Varying a helical minibinder against ribosomal protein bS6

On bS6, a protein of the small subunit of the bacterial ribosome, the surface covered by this 83-residue minibinder is a face of beta strands bordered by loops. Aliphatic and aromatic side chains lie exposed there among polar and charged ones.

Target sequence: MNNYEVVFIVRPDADENIIKGTIQKVSETVGNLKGQIIKTEEWGKRRLAYAIKKHSEGNYIMVNMSSTPETCKEVERVLRLSEDVIRYQAVRKVEEKTTRKTKKKTTSAHKETNDERKPE

Starting binder sequence: NRELIRRLRAAIRKLDAGDLAAIEEVDSSAFFQELSKEIRRELLMVVVEAYGQEPLASADERRRLRREFRAVLERAIREAEAQ

Here is the predicted structure of the unmutated complex.
Amino acid sequence: MNNYEVVFIVRPDADENIIKGTIQKVSETVGNLKGQIIKTEEWGKRRLAYAIKKHSEGNYIMVNMSSTPETCKEVERVLRLSEDVIRYQAVRKVEEKTTRKTKKKTTSAHKETNDERKPE
Amino acid sequence: NRELIRRLRAAIRKLDAGDLAAIEEVDSSAFFQELSKEIRRELLMVVVEAYGQEPLASADERRRLRREFRAVLERAIREAEAQ
């Protein structure tokens, strides 16, 4: 199981139904192949650094997921076949060297331990 | 944080030399976790534009992409220094 961040760009004239439908197809693909969606973020319509498929803007979406490499390739295939997606890229999030320096934090939602701090 | 800034500056030097592989090194490096969520988002936006389907852009478009990537790395350095 690897951690992936899949970023894709939907054509700028797609409405919300098209955007959400594309996200849903990705989520269903991941779930059917026993992966897990960690989070989905819509980053909004943004100007592109250069034109892609004759568009100068696009709607950016990021899906963070835990899956096998094979599941990630199937997600890429789904995005490749979508007529509304103009660009996509999957990025593997790698955690190679553990410098145990960063104490892991288990922030529970307990309000009792918060902040009676004083700025010095 | 010193190590983070050192790596970010090294990435900028590779980028200034025309080496787009610097994008892959920043993305895959363990220090990536120490960047803020906003910096990571901006980097991913550059990555998806850089690694697309073919064909890659003209030299002018590649220069614009490198310029955007450089700006994100510089912001990351400023954030790290503002500790």
């Amino acid at each position: 199981m690897n951690n992936y961040e899949v970023v894709f760009i939907v054509r700028p004239d797609a409405d919300e139904n098209i955007i959400k439908g594309t996200i849903q197809k990705v989520s269903e693909t991941v779930g059917n192949l026993k992966g897990q969606i960690i989070k989905t973020e819509e980053w909004g319509k943004r100007r592109l650094a250069y034109a892609i498929k004759k568009h100068s803007e696009g709607n950016y979406i990021m899906v963070n997921m835990s899956s096998t490499p094979e599941t990630c390739k199937e997600v890429e295939r789904v995005l490749r076949l979508s007529e509304d997606v103009i660009r996509y890229q999957a990025v593997r999030k790698v955690e190679e060297k553990t410098t145990r320096k960063t104490k892991k934090k288990t922030t529970s939602a307990h309000k009792e331990t918060n902040d009676e701090r004083k700025p010095e | 944080n010193r190590e983070l800034i050192r790596r970010l500056r090294a990435a900028i030097r590779k980028l200034d030399a025309g080496d787009l592989a610097a994008i892959e090194e920043v993305d895959s490096s363990a220090f990536f976790q120490e960047l803020s969520k906003e910096i990571r988002r901006e980097l991913l936006m550059v990555v998806v534009e850089a690694y697309g389907q073919e064909p890659l852009a003209s030299a002018d478009e590649r220069r614009r992409l490198r310029r955007e990537f450089r700006a994100v790395l510089e912001r990351a350095i400023r954030e790290a220094e503002a500790q």

Most of the binder's contacts come from its fourth helix, which lies against the target's Val7, Ile9, Trp43 and Tyr60 and reaches the target loop carrying Ala49 and Tyr50. All the structures are predictions, and every change in binding is computed from them rather than measured. Each variant adds one mutation to the running best and is compared with it.

The first variant has valine in place of Asp27, in the binder's second helix, and it outperforms the starting design in silico. Aspartate only grazes the target's Val91 and Arg92, whereas valine settles against Val91, plausibly a better match for that nonpolar side chain. The binder's Ser28 also gains a backbone-to-backbone hydrogen bond with target Val94, although binder Arg40 loses its salt bridge to target Glu5. Val27 is carried forward.

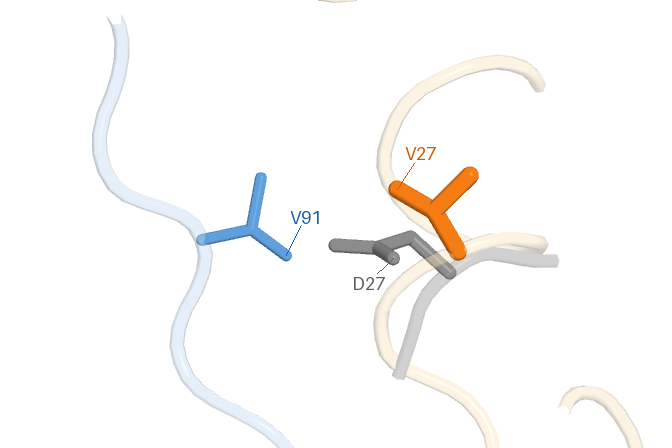
Valine (orange) in place of Asp27 (gray), with the target's Val91 (blue) and the old binder laid onto the new pose. Throughout, dashed lines are the polar contacts of just the one model drawn; the discussion ignores those that don't recur across predictions.

Methionine in place of Val48, in the fourth helix, scores far below the running best. Valine nestles among the target's Val7, Ile9, Tyr60, Arg87, Tyr88 and Gln89. With methionine the binder cannot be placed reliably, so there are no new contacts to read, but the longer side chain probably does not fit.

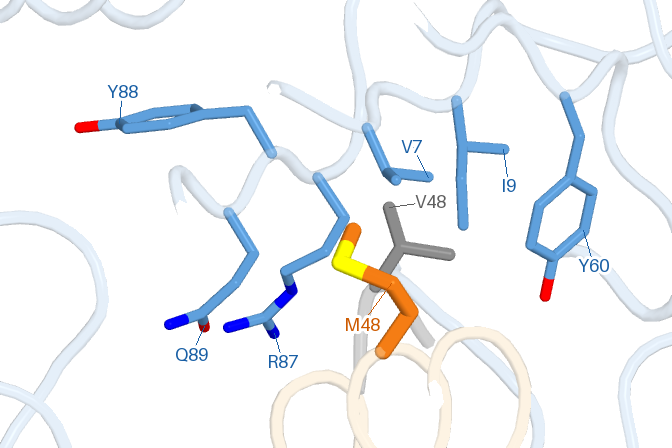
Methionine in place of Val48, with the target's Val7, Ile9, Tyr60, Arg87, Tyr88 and Gln89.

With phenylalanine in place of Arg41, on the same helix, the design underperforms in silico. Arginine rests on the target's Trp43, close to the like charge of target Arg46. Phenylalanine keeps Trp43 and adds target Tyr60, but the binder's Val48 loses touch with that tyrosine, and binder Arg64 loses a hydrogen bond to the backbone of target Ala49. Those losses may outweigh the local gain.

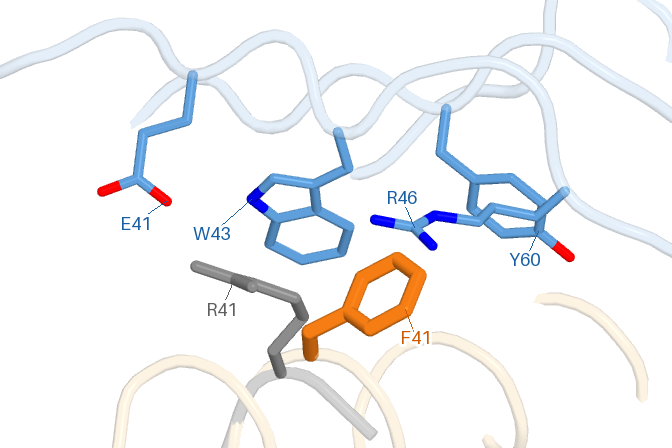
Phenylalanine in place of Arg41, with the target's Glu41, Trp43, Arg46 and Tyr60.

Leucine in place of Met45, one turn along, scores below the running best. Methionine spans the target's Trp43, Arg46 and Tyr60, while leucine reaches only the last two. Both side chains are hydrophobic, so the cost may come from leucine's shape and the missing tryptophan contact.

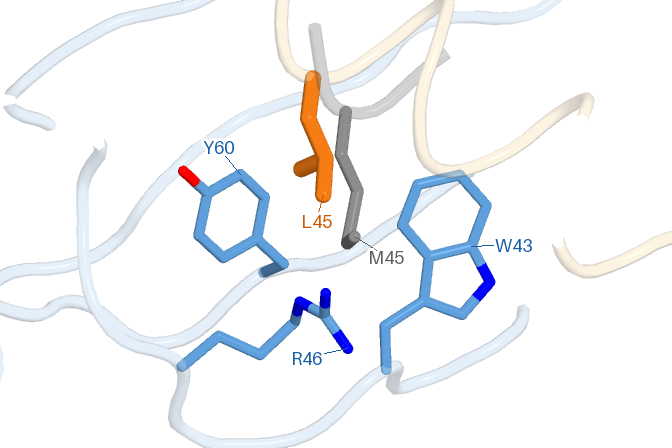
Leucine in place of Met45, with the target's Trp43, Arg46 and Tyr60.

Glutamine in place of Glu49, near the end of the fourth helix, scores far above the running best. Both residues touch the target's Leu48, hydrogen bond to its Tyr60 and the backbone of its Ala49, and use their own backbone to bond with its Tyr50 and Arg87. Glutamine additionally reaches target Ile52. A likely explanation is that a neutral amide preserves the hydrogen bonds while costing less than a carboxylate to withdraw from water. Elsewhere, binder Leu44 gains the target's Val7 and Val91, and the backbone bond from binder Ser28 is among the contacts lost. Gln49 joins Val27 in the running best.

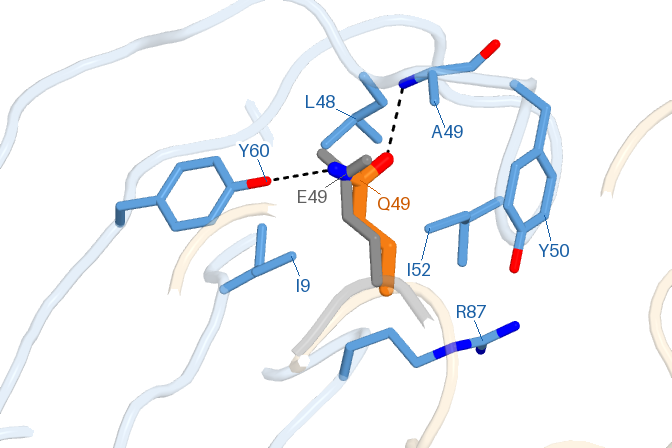
Glutamine in place of Glu49, with the target's Leu48, Ala49, Tyr50, Ile52, Tyr60 and Arg87.

Phenylalanine in place of Val48 underperforms by a wide margin in silico. The prediction offers no trustworthy arrangement of the two proteins. Presumably the hollow that holds valine, beside the target's Val7 and Ile9, has no room for a ring.

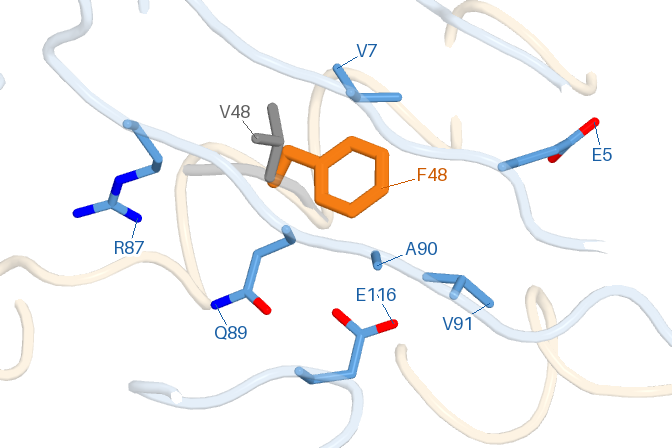
Phenylalanine in place of Val48, with target residues including Glu5, Val7, Arg87, Gln89 and Val91.

Tyrosine in place of Val48 scores far below the running best. The binder shifts, and tyrosine hydrogen bonds to the target's Glu5 and lies against its Val7, Trp43, Gln89 and Val91, giving up valine's contacts with Ile9, Tyr60, Arg87 and Tyr88. A new hydrogen bond appears to be poor compensation for leaving the original seat.

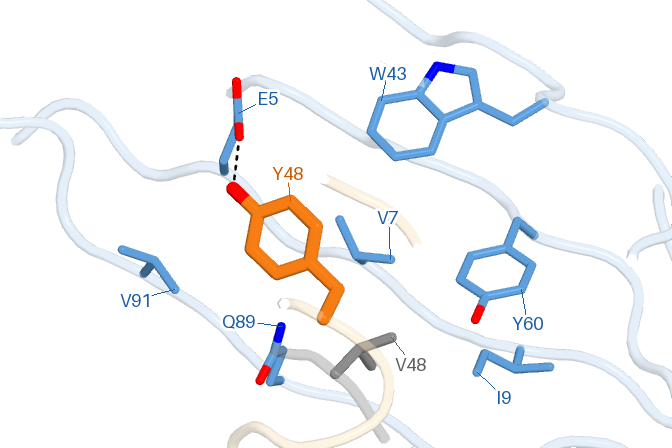
Tyrosine in place of Val48, with the target's Glu5, Val7, Ile9, Trp43, Tyr60, Gln89 and Val91.

In the fifth helix, tryptophan in place of Glu61 underperforms the running best in silico. Either side chain leans on the target's Tyr50, and the large ring finds no further partner. The contacts do not explain the drop.

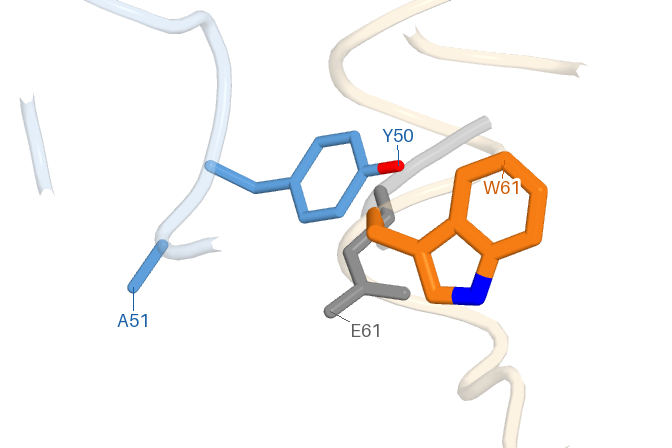
Tryptophan in place of Glu61, with the target's Tyr50 and Ala51.

Proline in place of Ala30, in the third helix, scores about level with the running best. Alanine touches the target's Glu96 and proline its Val94, so one loop contact is traded for another. Alanine stays.

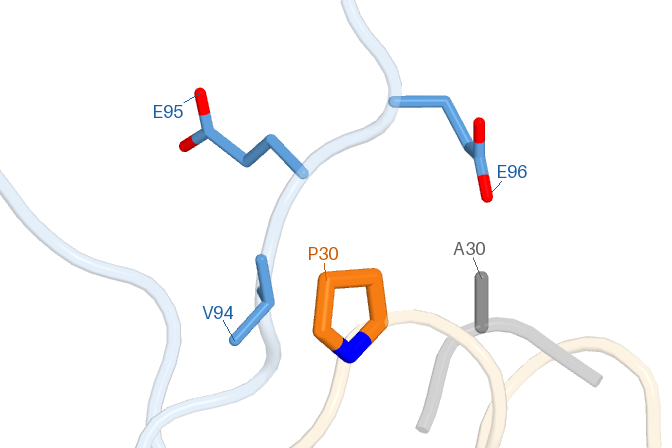
Proline in place of Ala30, with the target's Val94, Glu95 and Glu96.

Glutamate in place of Ala59, in the fifth helix, makes no appreciable difference in silico and is not kept. Neither residue has a lasting contact with the target, which probably explains why the added charge matters so little.

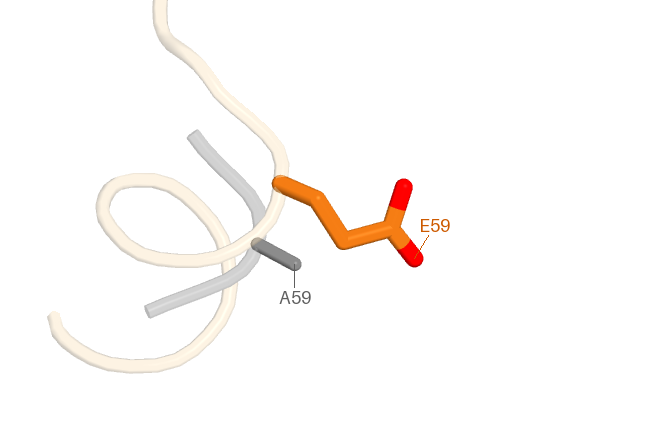
Glutamate in place of Ala59, with no target residue near enough to be drawn.

Further along that helix, valine in place of Glu68 roughly ties with the running best. Glutamate rests against the target's Ala49, while valine only brushes it, suggesting that this contact contributes little. Glutamate remains.

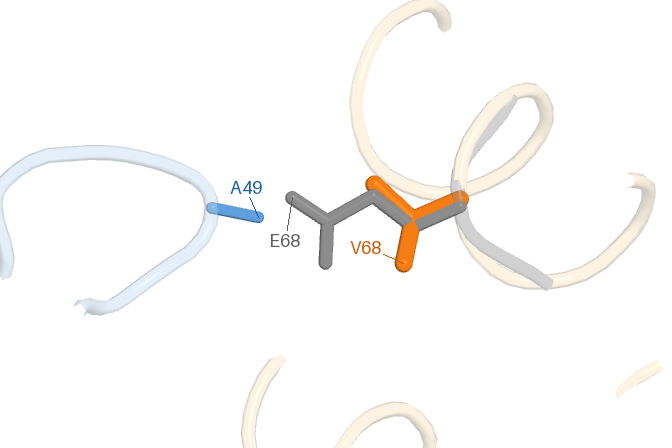
Valine in place of Glu68, with the target's Ala49.

Arginine in place of Glu54, in the loop after the fourth helix, performs about the same in silico and is set aside. Glutamate lies against the target's Lys53 and Arg87; arginine hardly reaches Arg87, and the binder shifts. A charge reversal beside two positive residues might be expected to hurt, and the contacts leave it unclear why this one is tolerated.

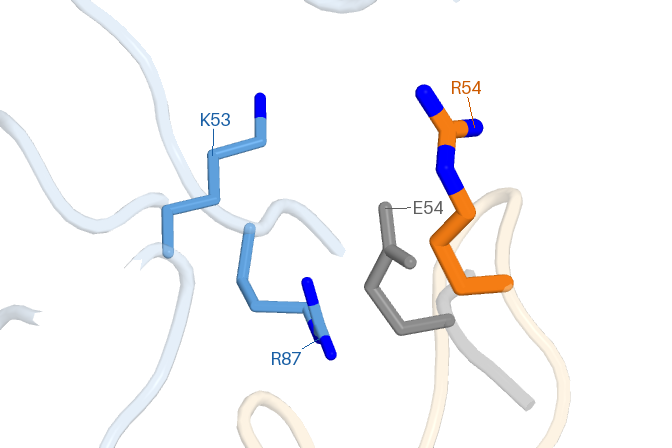
Arginine in place of Glu54, with the target's Lys53 and Arg87.

The variant with leucine in place of Arg41 scores below the running best. Leucine touches the target's Trp43 and Arg46 without arginine's like charge, but binder Leu44 loses target Val91, and the backbone of binder Met45 loses its hydrogen bond to target Tyr60. As with phenylalanine here, relieving an apparent repulsion seems to unsettle contacts further along the helix.

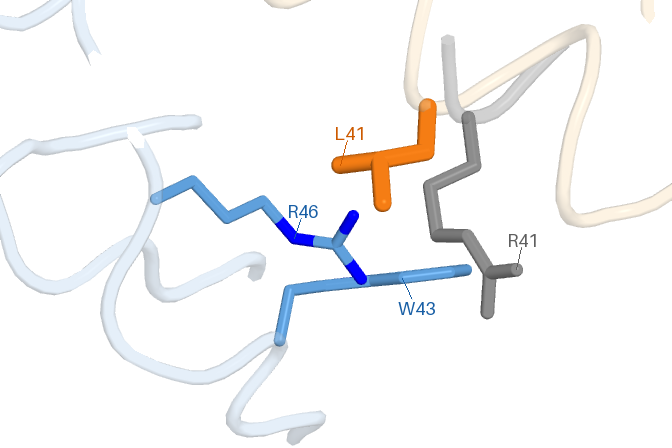
Leucine in place of Arg41, with the target's Trp43 and Arg46.

Valine in place of Met45 scores on a par with the running best. It retains the target's Trp43, Arg46 and Tyr60, along with the backbone bond to Tyr60. Binder Glu42 gains a salt bridge with target Arg46, while binder Gln49 loses its backbone bond to target Arg87. Set beside leucine, which is tested on an earlier running best, this suggests that touching Trp43 matters more than length. Methionine stays.

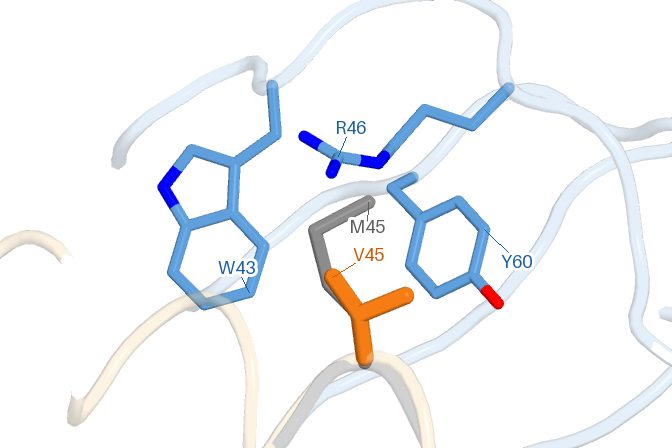
Valine in place of Met45, with the target's Trp43, Arg46 and Tyr60.

Serine in place of Val47, in the fourth helix, outperforms the running best in silico. Where valine simply rests against the target's Gln89, serine hydrogen bonds to it, and the backbone of binder Val48 now does too. Satisfying this polar amide probably outweighs the contacts lost between binder Ala30 and target Glu96 and between binder Leu44 and target Val91. Ser47 is carried forward with Val27 and Gln49.

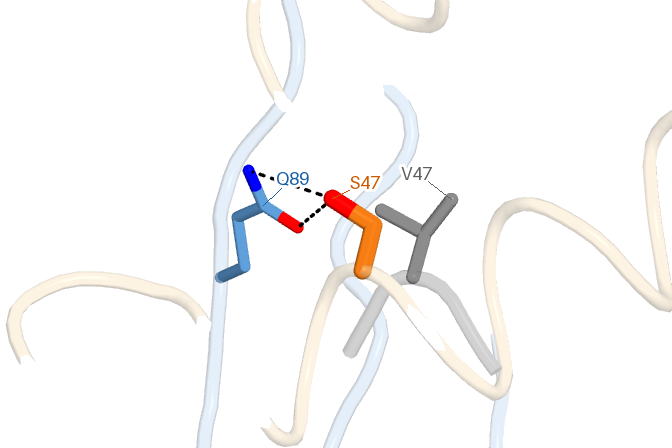
Serine in place of Val47, with the target's Gln89.

On this new background, proline in place of Ala30 scores about even with the running best. Alanine now only skims the target's Val94, whereas proline touches both Val94 and Glu96, and the backbone of binder Phe31 bonds to that glutamate. The extra contacts bring no clear predicted benefit, and proline is not adopted.

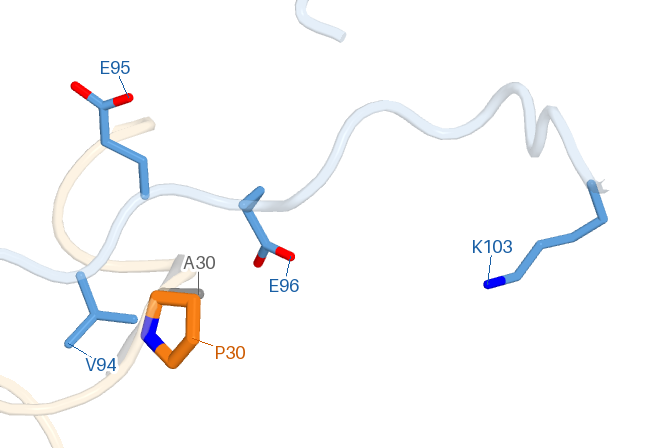
Proline in place of Ala30, with the target's Val94, Glu95, Glu96 and Lys103.

Threonine in place of Ser29, in the loop before the third helix, leaves performance in silico essentially unchanged. Serine has no consistent target partner and threonine just grazes target Val94, though binder Leu44 regains target Val91. Serine is retained.

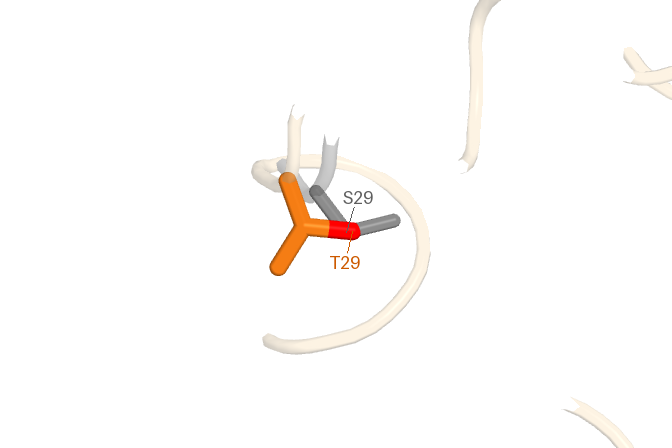
Threonine in place of Ser29, with no target residue close enough to be drawn.

Arginine in place of Gln33, in the third helix, scores much like the running best and is not kept. Both touch the target's Lys93. Arginine adds a salt bridge to target Glu5 but also brings a positive charge near that lysine, and the two effects may cancel.

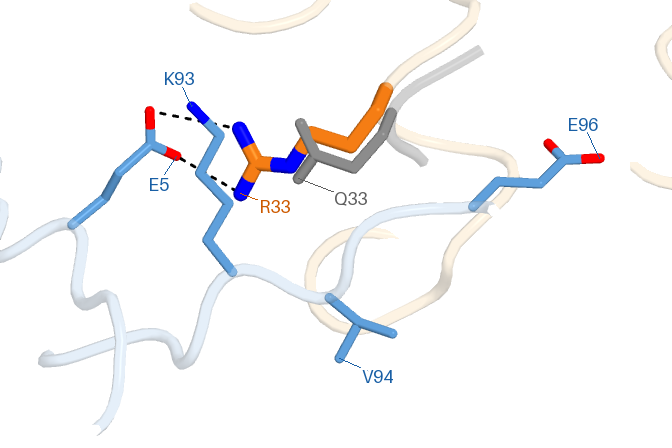
Arginine in place of Gln33, with the target's Glu5, Lys93, Val94 and Glu96.

The best design overall has valine in place of Asp27, serine in place of Val47 and glutamine in place of Glu49. It scores far above the starting design, and its interface is predicted with confidence.

Final binder sequence: NRELIRRLRAAIRKLDAGDLAAIEEVVSSAFFQELSKEIRRELLMVSVQAYGQEPLASADERRRLRREFRAVLERAIREAEAQ

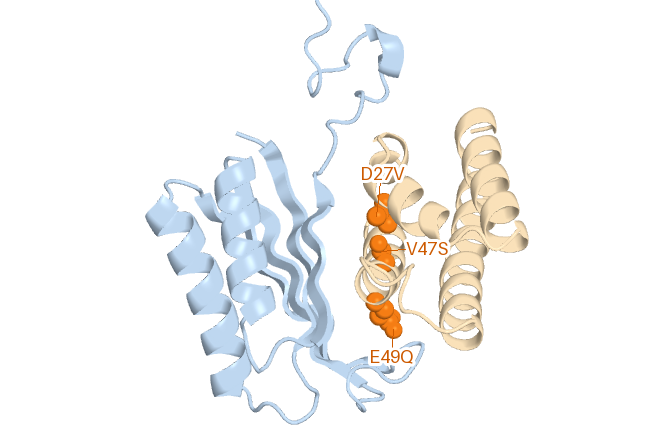
The whole final complex, with the target pale blue, the binder pale orange and the side chains that differ from the start as orange spheres.

The predictions favor a binder whose fourth helix carries the interface. They favor compact valine at binder position 48, over the target's Val7 and Ile9, flanked by a small hydrogen-bonding serine at 47 for target Gln89 and a neutral glutamine at 49 for target Tyr60 and the loop around Ala49. Binder position 45 does best with a hydrophobic side chain that touches target Trp43, as methionine and valine do, and position 41 with arginine. Outside that helix, nonpolar valine at binder position 27 suits target Val91 better than aspartate does.

Above all, the predictions argue against long or aromatic side chains at binder position 48. They also disfavor phenylalanine or leucine at 41, leucine at 45, glutamate at 49 and tryptophan at 61. The mutations tried at binder positions 29, 30, 33, 54, 59 and 68 hardly alter predicted binding, so this surface appears to reward a close fit and well-matched polar groups at the center more than added contacts at the edge.